# Mutating a minibinder against a YlbF family regulator

The target was a YlbF family regulator from a Bacillota bacterium, possibly just one domain of it. Its binding site was almost entirely helical, mixing hydrophobic and charged side chains.

Target sequence: MNVYDQAHALARSLRQHPDVVAMRLARQKVNADPQAKSMLDNFLEKSMQLQLQELGGNPPSEEEKEQLAKLSEIVFLHSDIRNLQELSMRVERLLQDIYGIIARAVQTEEE

Starting binder, 89 residues: SEEEIEEEILEKVLEEMKKLFKKLREALEKRHPDHVDEFDELVKNVNSPDELFAALAKFSSVENPVFKAIFKMLVSFYTRKLMEALDEQ

Modelled complex:
Amino acid sequence: MNVYDQAHALARSLRQHPDVVAMRLARQKVNADPQAKSMLDNFLEKSMQLQLQELGGNPPSEEEKEQLAKLSEIVFLHSDIRNLQELSMRVERLLQDIYGIIARAVQTEEE
Amino acid sequence: SEEEIEEEILEKVLEEMKKLFKKLREALEKRHPDHVDEFDELVKNVNSPDELFAALAKFSSVENPVFKAIFKMLVSFYTRKLMEALDEQ
């Protein structure tokens, strides 16, 4: 049994994982509403921009934080968006855990 | 076929991830220049979806708080771009 066969089995399991399946269905609901999709995309892009800004030594200003907070309030009035974001966080955590397992398996003792 | 579609999706995600790598490197140069060489080592050979997967696994094990933050950004962005690509089918 080689590691590539096991990696493909993992990929198949992820595709069928309940949270991944639920996330795809939740995305379909949000995508069926172009305005909701656009609002969510804008929020996610702005959130990423501010994270990059902070990483580069430029923490978000109070105005920038307030703008993101206001956008968040509007975006998360949509129950479908709230559900999608909850599932997205679960899937992201699942992937982080899997990458951690893989990393520990290949890590030398002195790392 | 499903294999051809899957490979096309993963290649599209790879291209988006490379754009994020560039932005992360630019941010590191500004605030964390001592970490740029380590970042470059982690991403230097990422030219395929399999190599991207390996790089993400390596990022997950780095103890540096800056790289832990980067790992979370990479996973979040990867997940979003993968799902966006799947939506287009």
């Amino acid at each position: 049994m080689n590691v590539y066969d096991q990696a493909h089995a993992l990929a198949r399991s992820l595709r069928q994982h309940p949270d991944v399946v639920a996330m795809r269905l939740a995305r379909q609901k949000v995508n069926a509403d172009p305005q909701a999709k656009s609002m969510l995309d804008n929020f996610l892009e702005k959130s990423m921009q501010l994270q990059l800004q902070e990483l580069g030594g430029n923490p978000p200003s109070e105005e920038e934080k307030e703008q993101l907070a206001k956008l968040s309030e509007i975006v998360f009035l949509h129950s479908d968006i709230r559900n999608l974001q909850e599932l997205s966080m679960r899937v992201e955590r699942l992937l982080q855990d899997i990458y951690g397992i893989i990393a520990r398996a290949v890590q030398t003792e002195e790392e | 076929s499903e294999e051809e579609i899957e490979e096309e999706i993963l290649e599209k995600v790879l291209e988006e991830m490379k754009k994020l790598f560039k932005k992360l490197r630019e941010a590191l140069e500004k605030r964390h220049p001592d970490h740029v060489d380590e970042f470059d080592e982690l991403v230097k050979n990422v030219n395929s979806p399999d190599e991207l997967f390996a790089a993400l696994a390596k990022f997950s094990s780095v103890e540096n708080p800056v790289f832990k933050a980067i790992f979370k950004m990479l996973v979040s962005f990867y997940t979003r771009k993968l799902m966006e690509a799947l939506d287009e089918q």

All structures and binding outcomes here were computed by a prediction model, not measured. Each design added mutations to the reference, meaning the best binder so far, and was compared with it.

## F53P/M73Y

Predicted binding after F53P/M73Y deteriorated sharply. Binder Phe53 had packed against target Tyr99 and Ile102, and binder Met73 against target Gln51 and Leu52. The mutant could not be placed reliably, so its contacts were unknown. Proline may have disrupted helix 3, but the tyrosine could also have contributed.

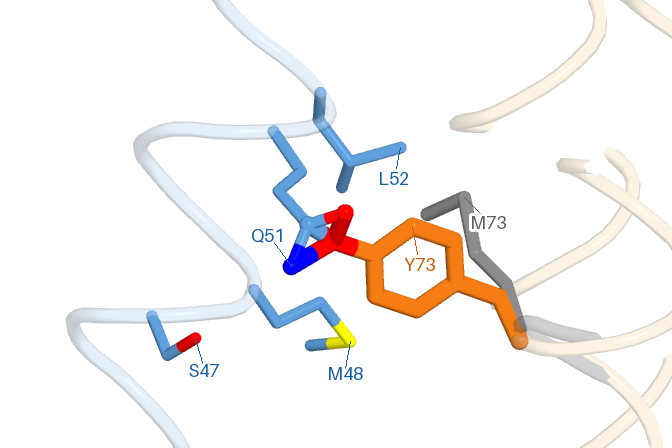
M73Y near target Ser47, Met48, Gln51 and Leu52, with the old side chain gray, the new one orange and target residues blue. In every panel, a dashed line is a polar contact in that particular model; some don't hold up in repeat predictions, and the text doesn't count them.

## L56F/F71L

With L56F/F71L, modelled affinity worsened greatly. Binder Phe56 still met target Tyr99, as the leucine had. Binder Leu71, however, lost the phenylalanine's contacts with target Gln96 and Tyr99, and binder Phe53 left target Ile102. The shorter side chain at 71 plausibly left a gap, though neither mutation was tried alone.

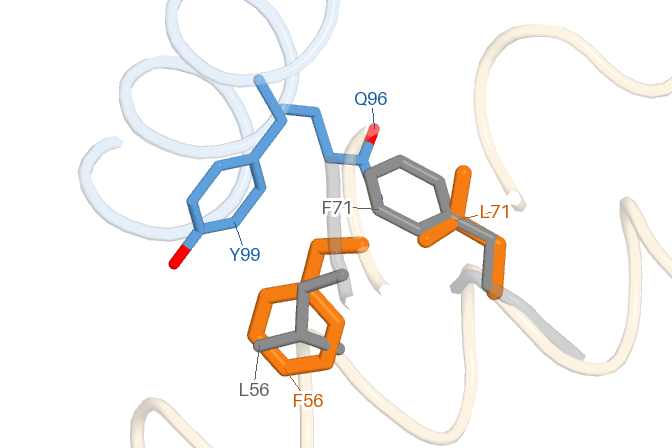
L56F/F71L beside target Gln96 and Tyr99.

## E8K/R31N

E8K/R31N was expected to make binding neither stronger nor weaker. Binder position 8 had no lasting target contact with either charge. Binder Asn31 kept the arginine's packing on target Gly56 and Gly57 and added a hydrogen bond to the backbone of target Leu55. The reference stayed.

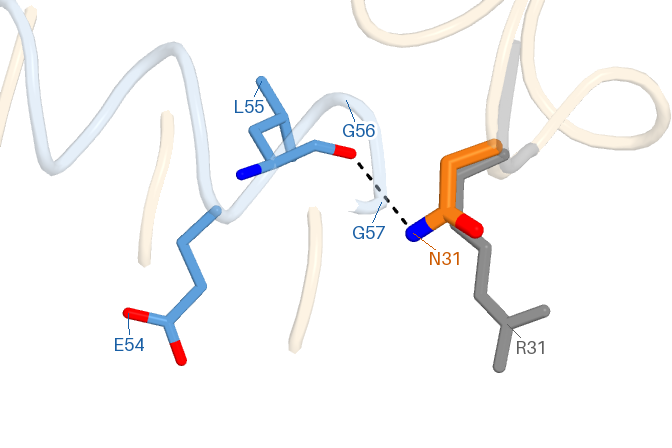
R31N beside target Glu54, Leu55, Gly56 and Gly57.

## A27L/F77K

A27L/F77K left the predicted hold on the target much looser. Binder Ala27 had sat against target Leu55, whereas Leu27 met target Leu52, which binder Leu24 no longer touched. Binder Lys77 lost the phenylalanine's contact with target Met48. Crowding at 27, a charge replacing a hydrophobic ring at 77, or both could explain the drop.

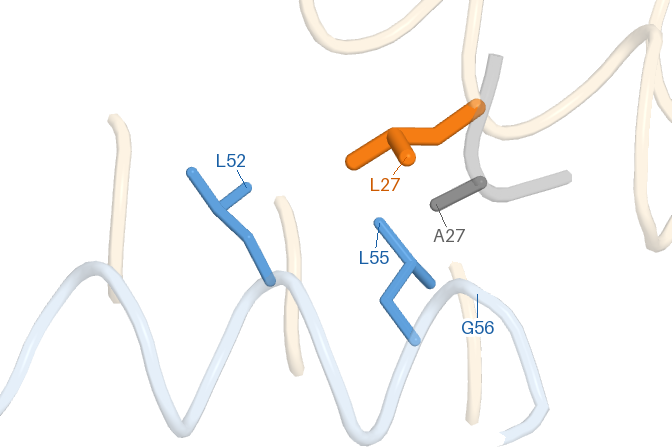
A27L near target Leu52, Leu55 and Gly56.

## S76N

Computed binding after S76N was weaker. Binder Asn76 kept the serine's hydrogen bond to target Glu92 and also packed against that residue. No lost contact explained the result, so perhaps the position had little room for anything larger than serine.

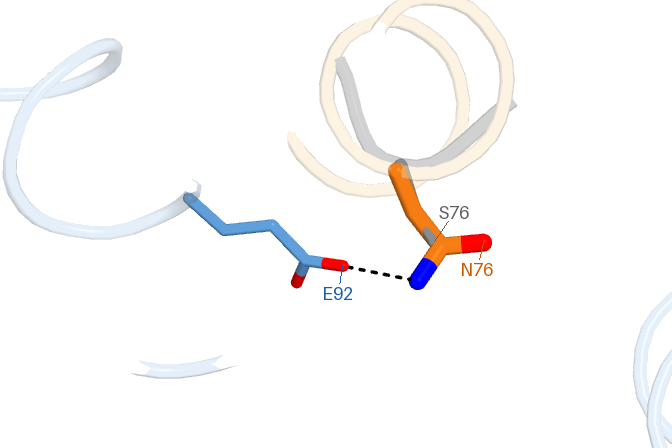
S76N beside target Glu92.

## F53Y/S76F

F53Y/S76F was predicted to give a poorer binder than the reference. Binder Tyr53 only grazed target Tyr99 and lost target Ile102. Binder Phe76 traded the hydrogen bond to target Glu92 for packing against that residue, Leu44 and Met48. Covering a carboxylate while removing its partner can be costly, but the two effects could not be separated.

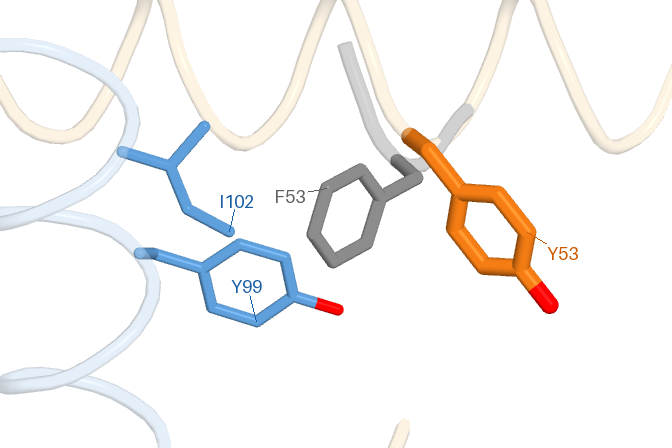
F53Y near target Tyr99 and Ile102.

## T79L

Predicted binding improved after T79L. Binder Thr79 had touched target Met23 and Glu92. Leucine kept both and reached target Val91 and Leu95, while binder Val75 also gained contact with Leu95. The longer, nonpolar side chain probably filled a hydrophobic recess that threonine had left partly empty. This design became the reference.

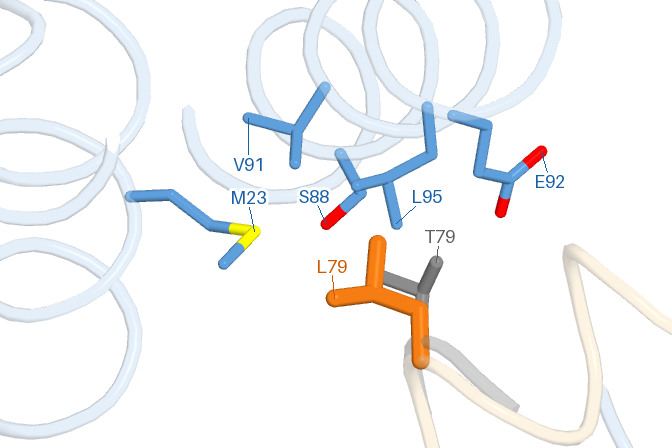
T79L among target Met23, Ser88, Val91, Glu92 and Leu95.

## K30S/M73T

Modelled affinity worsened with K30S/M73T. Binder Lys30 had only brushed target Gly56, and serine hydrogen-bonded to its backbone. Binder Thr73 touched target Met48 and hydrogen-bonded to target Gln51, but gave up the methionine's packing on Gln51 and Leu52. The new polar contacts may not have repaid that loss.

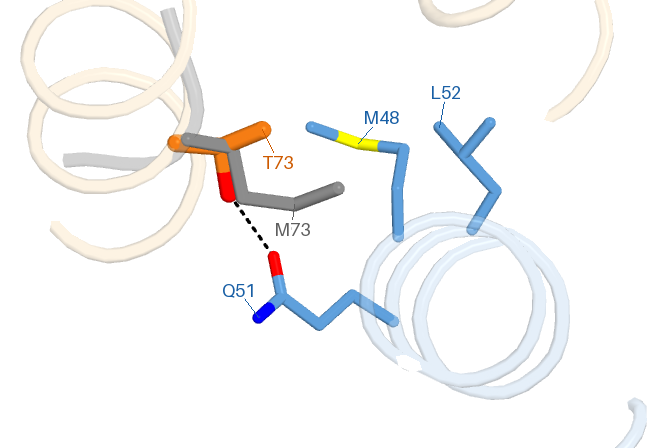
M73T near target Met48, Gln51 and Leu52.

## R31K

R31K was expected to have little effect on binding. Binder Lys31 lay against target Gly56 and Gly57 just as arginine had, suggesting that this loop did not need the guanidinium group. Arg31 stayed in the reference.

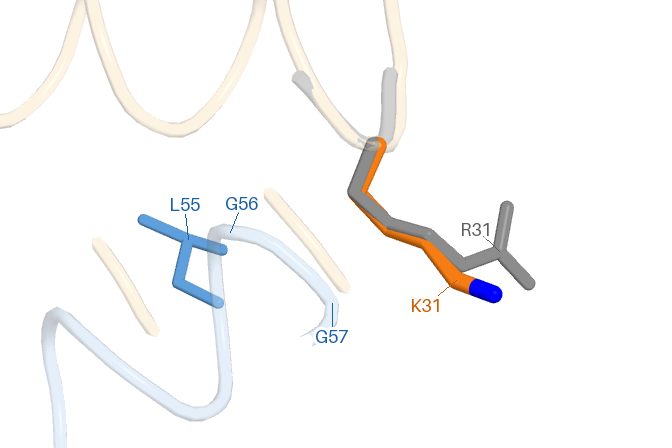
R31K beside target Leu55, Gly56 and Gly57.

## S76Y/R80K

S76Y/R80K loosened the predicted hold on the target. Binder Tyr76 packed on target Met48 and Glu92 without the serine's hydrogen bond. Binder Lys80 kept the positive charge but lost the arginine's packing on target Leu44. Either could have mattered, although the result again fitted a preference for a small residue at 76.

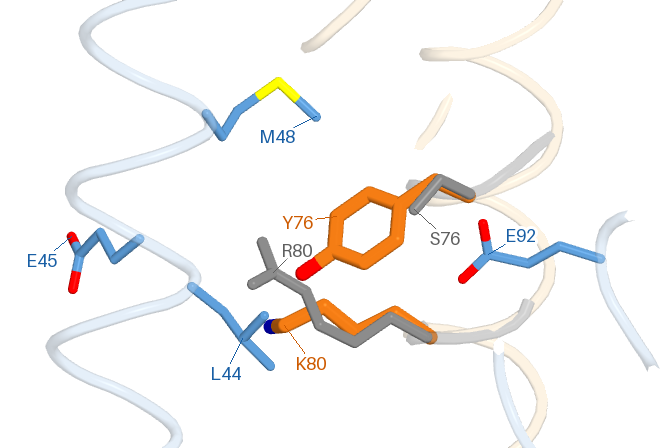
S76Y/R80K near target Leu44, Glu45, Met48 and Glu92.

## F53Q/A57V

Computed binding after F53Q/A57V was stronger. Binder Gln53 gave up the phenylalanine's contact with target Ile102, but still packed on target Tyr99 and now hydrogen-bonded to it. Binder Ala57 had only skimmed target Tyr99, Ile102 and Ala103 in the reference, and valine packed against all three. The pair seemed to suit both the polar and nonpolar sides of this patch, though neither could be credited alone. Both joined T79L in the new reference.

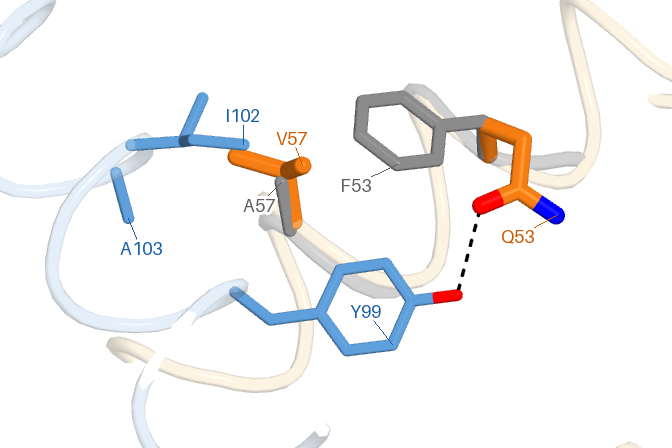
F53Q/A57V beside target Tyr99, Ile102 and Ala103.

## Q53M/R80Y

Q53M/R80Y was predicted to make a far poorer binder. Binder Met53 kept the packing on target Tyr99 but lost the hydrogen bond. Binder Tyr80 stayed against target Leu44 and hydrogen-bonded to target Asp41, and binder Ser61 gained a hydrogen bond to target Gln107. Losing the bond to Tyr99, or a positive charge near acidic residues, may have hurt, but the contacts did not clearly explain so large a drop.

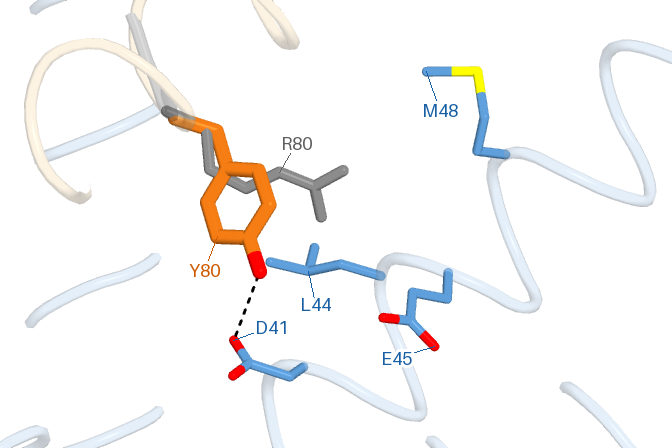
R80Y near target Asp41, Leu44, Glu45 and Met48.

## L56Y

Predicted binding deteriorated after L56Y. Binder Tyr56 packed on target Tyr99 as leucine had, but binder Val57 lost that contact and binder Leu79 lost target Leu95. The bulky ring probably disturbed the neighbouring packing, consistent with the earlier design carrying Phe56.

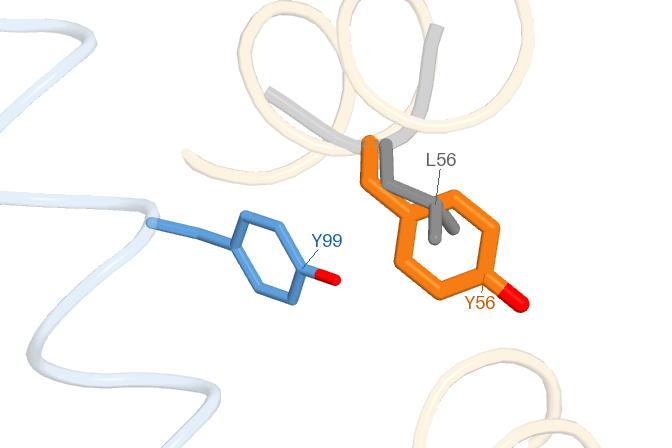
L56Y beside target Tyr99.

## L20F/S60A

Modelled affinity was roughly maintained with L20F/S60A. Binder Phe20 packed on target Met48 and Leu52, which leucine had hardly reached. Binder Ala60 still touched target Tyr99 but lost the serine's hydrogen bond to its backbone. A gain and a loss may have cancelled, or both may have been minor. Neither mutation was kept.

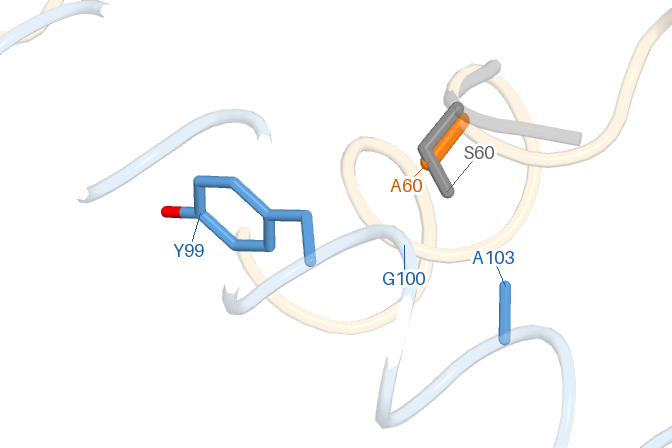
S60A near target Tyr99, Gly100 and Ala103.

## R31N/R80W

R31N/R80W was expected to leave binding about as strong as before. Binder Asn31 again kept the loop packing and added a hydrogen bond to the backbone of target Leu55. Binder Trp80 retained target Leu44 and also packed on target Glu45, while binder Leu79 lost target Leu95. A positive charge at 80 therefore seemed dispensable, at least in this pairing. The reference was unchanged.

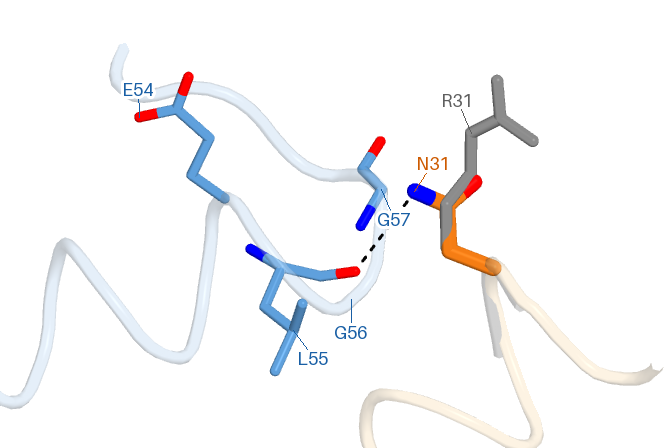
R31N beside target Glu54, Leu55, Gly56 and Gly57.

## S61G

S61G left the predicted hold essentially as it was. Both serine and glycine at binder position 61 made only glancing contact with target Ala103, so there was probably little to lose. Ser61 stayed.

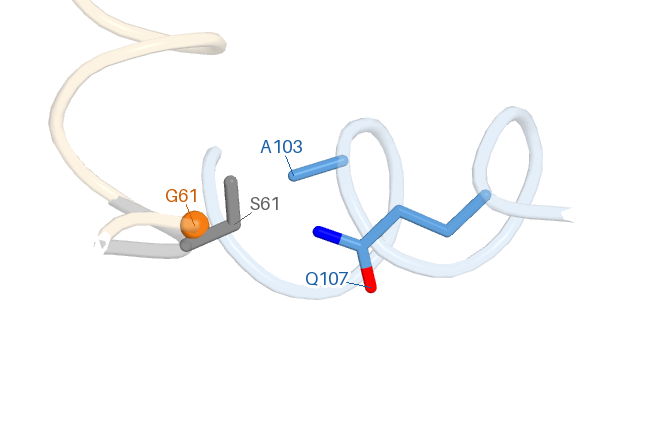
S61G near target Ala103 and Gln107.

## The final design

The best design overall carried F53Q/A57V/T79L. It was predicted to bind far better than the starting binder, with a confidently modelled interface.

Final sequence: SEEEIEEEILEKVLEEMKKLFKKLREALEKRHPDHVDEFDELVKNVNSPDELQAALVKFSSVENPVFKAIFKMLVSFYLRKLMEALDEQ

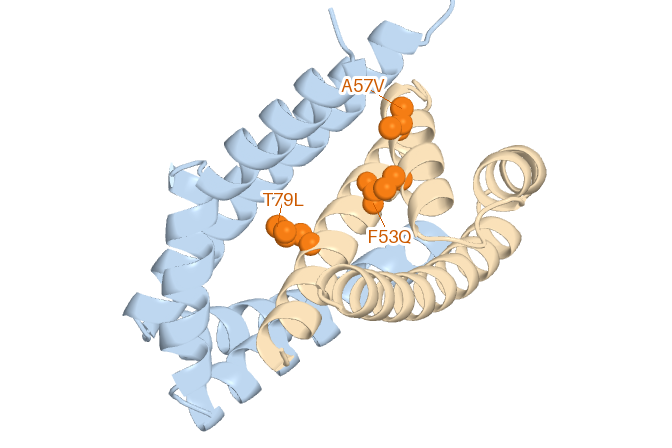
The final complex, with the target pale blue, the binder pale orange and side chains that differ from the start as orange spheres.

## What this target wants

The predictions favored leucine at binder position 79, against target Met23, Val91, Glu92 and Leu95, the only gain traced to a single mutation. Around target Tyr99, they favored a hydrogen-bonding glutamine at 53 together with a compact hydrophobic valine at 57, supported by binder Leu56 and Phe71.

They also favored keeping small Ser76 bonded to target Glu92. On the target's Met48, Leu52 and Leu55, they favored retaining the binder's hydrophobic Phe77 and Met73 and small Ala27, although these three were only changed in pairs. Binder positions 31 and 61 were tolerant, and the predictions at 80 were mixed, with every replacement tested alongside another mutation.

The predictions argued against aromatic rings at 56, larger side chains at 76 and, less certainly, proline in helix 3 or lysine facing target Met48. Extra hydrogen bonds did not guarantee better predicted binding, and both improvements came with closer hydrophobic packing on the target helix running from Val91 to Ala103.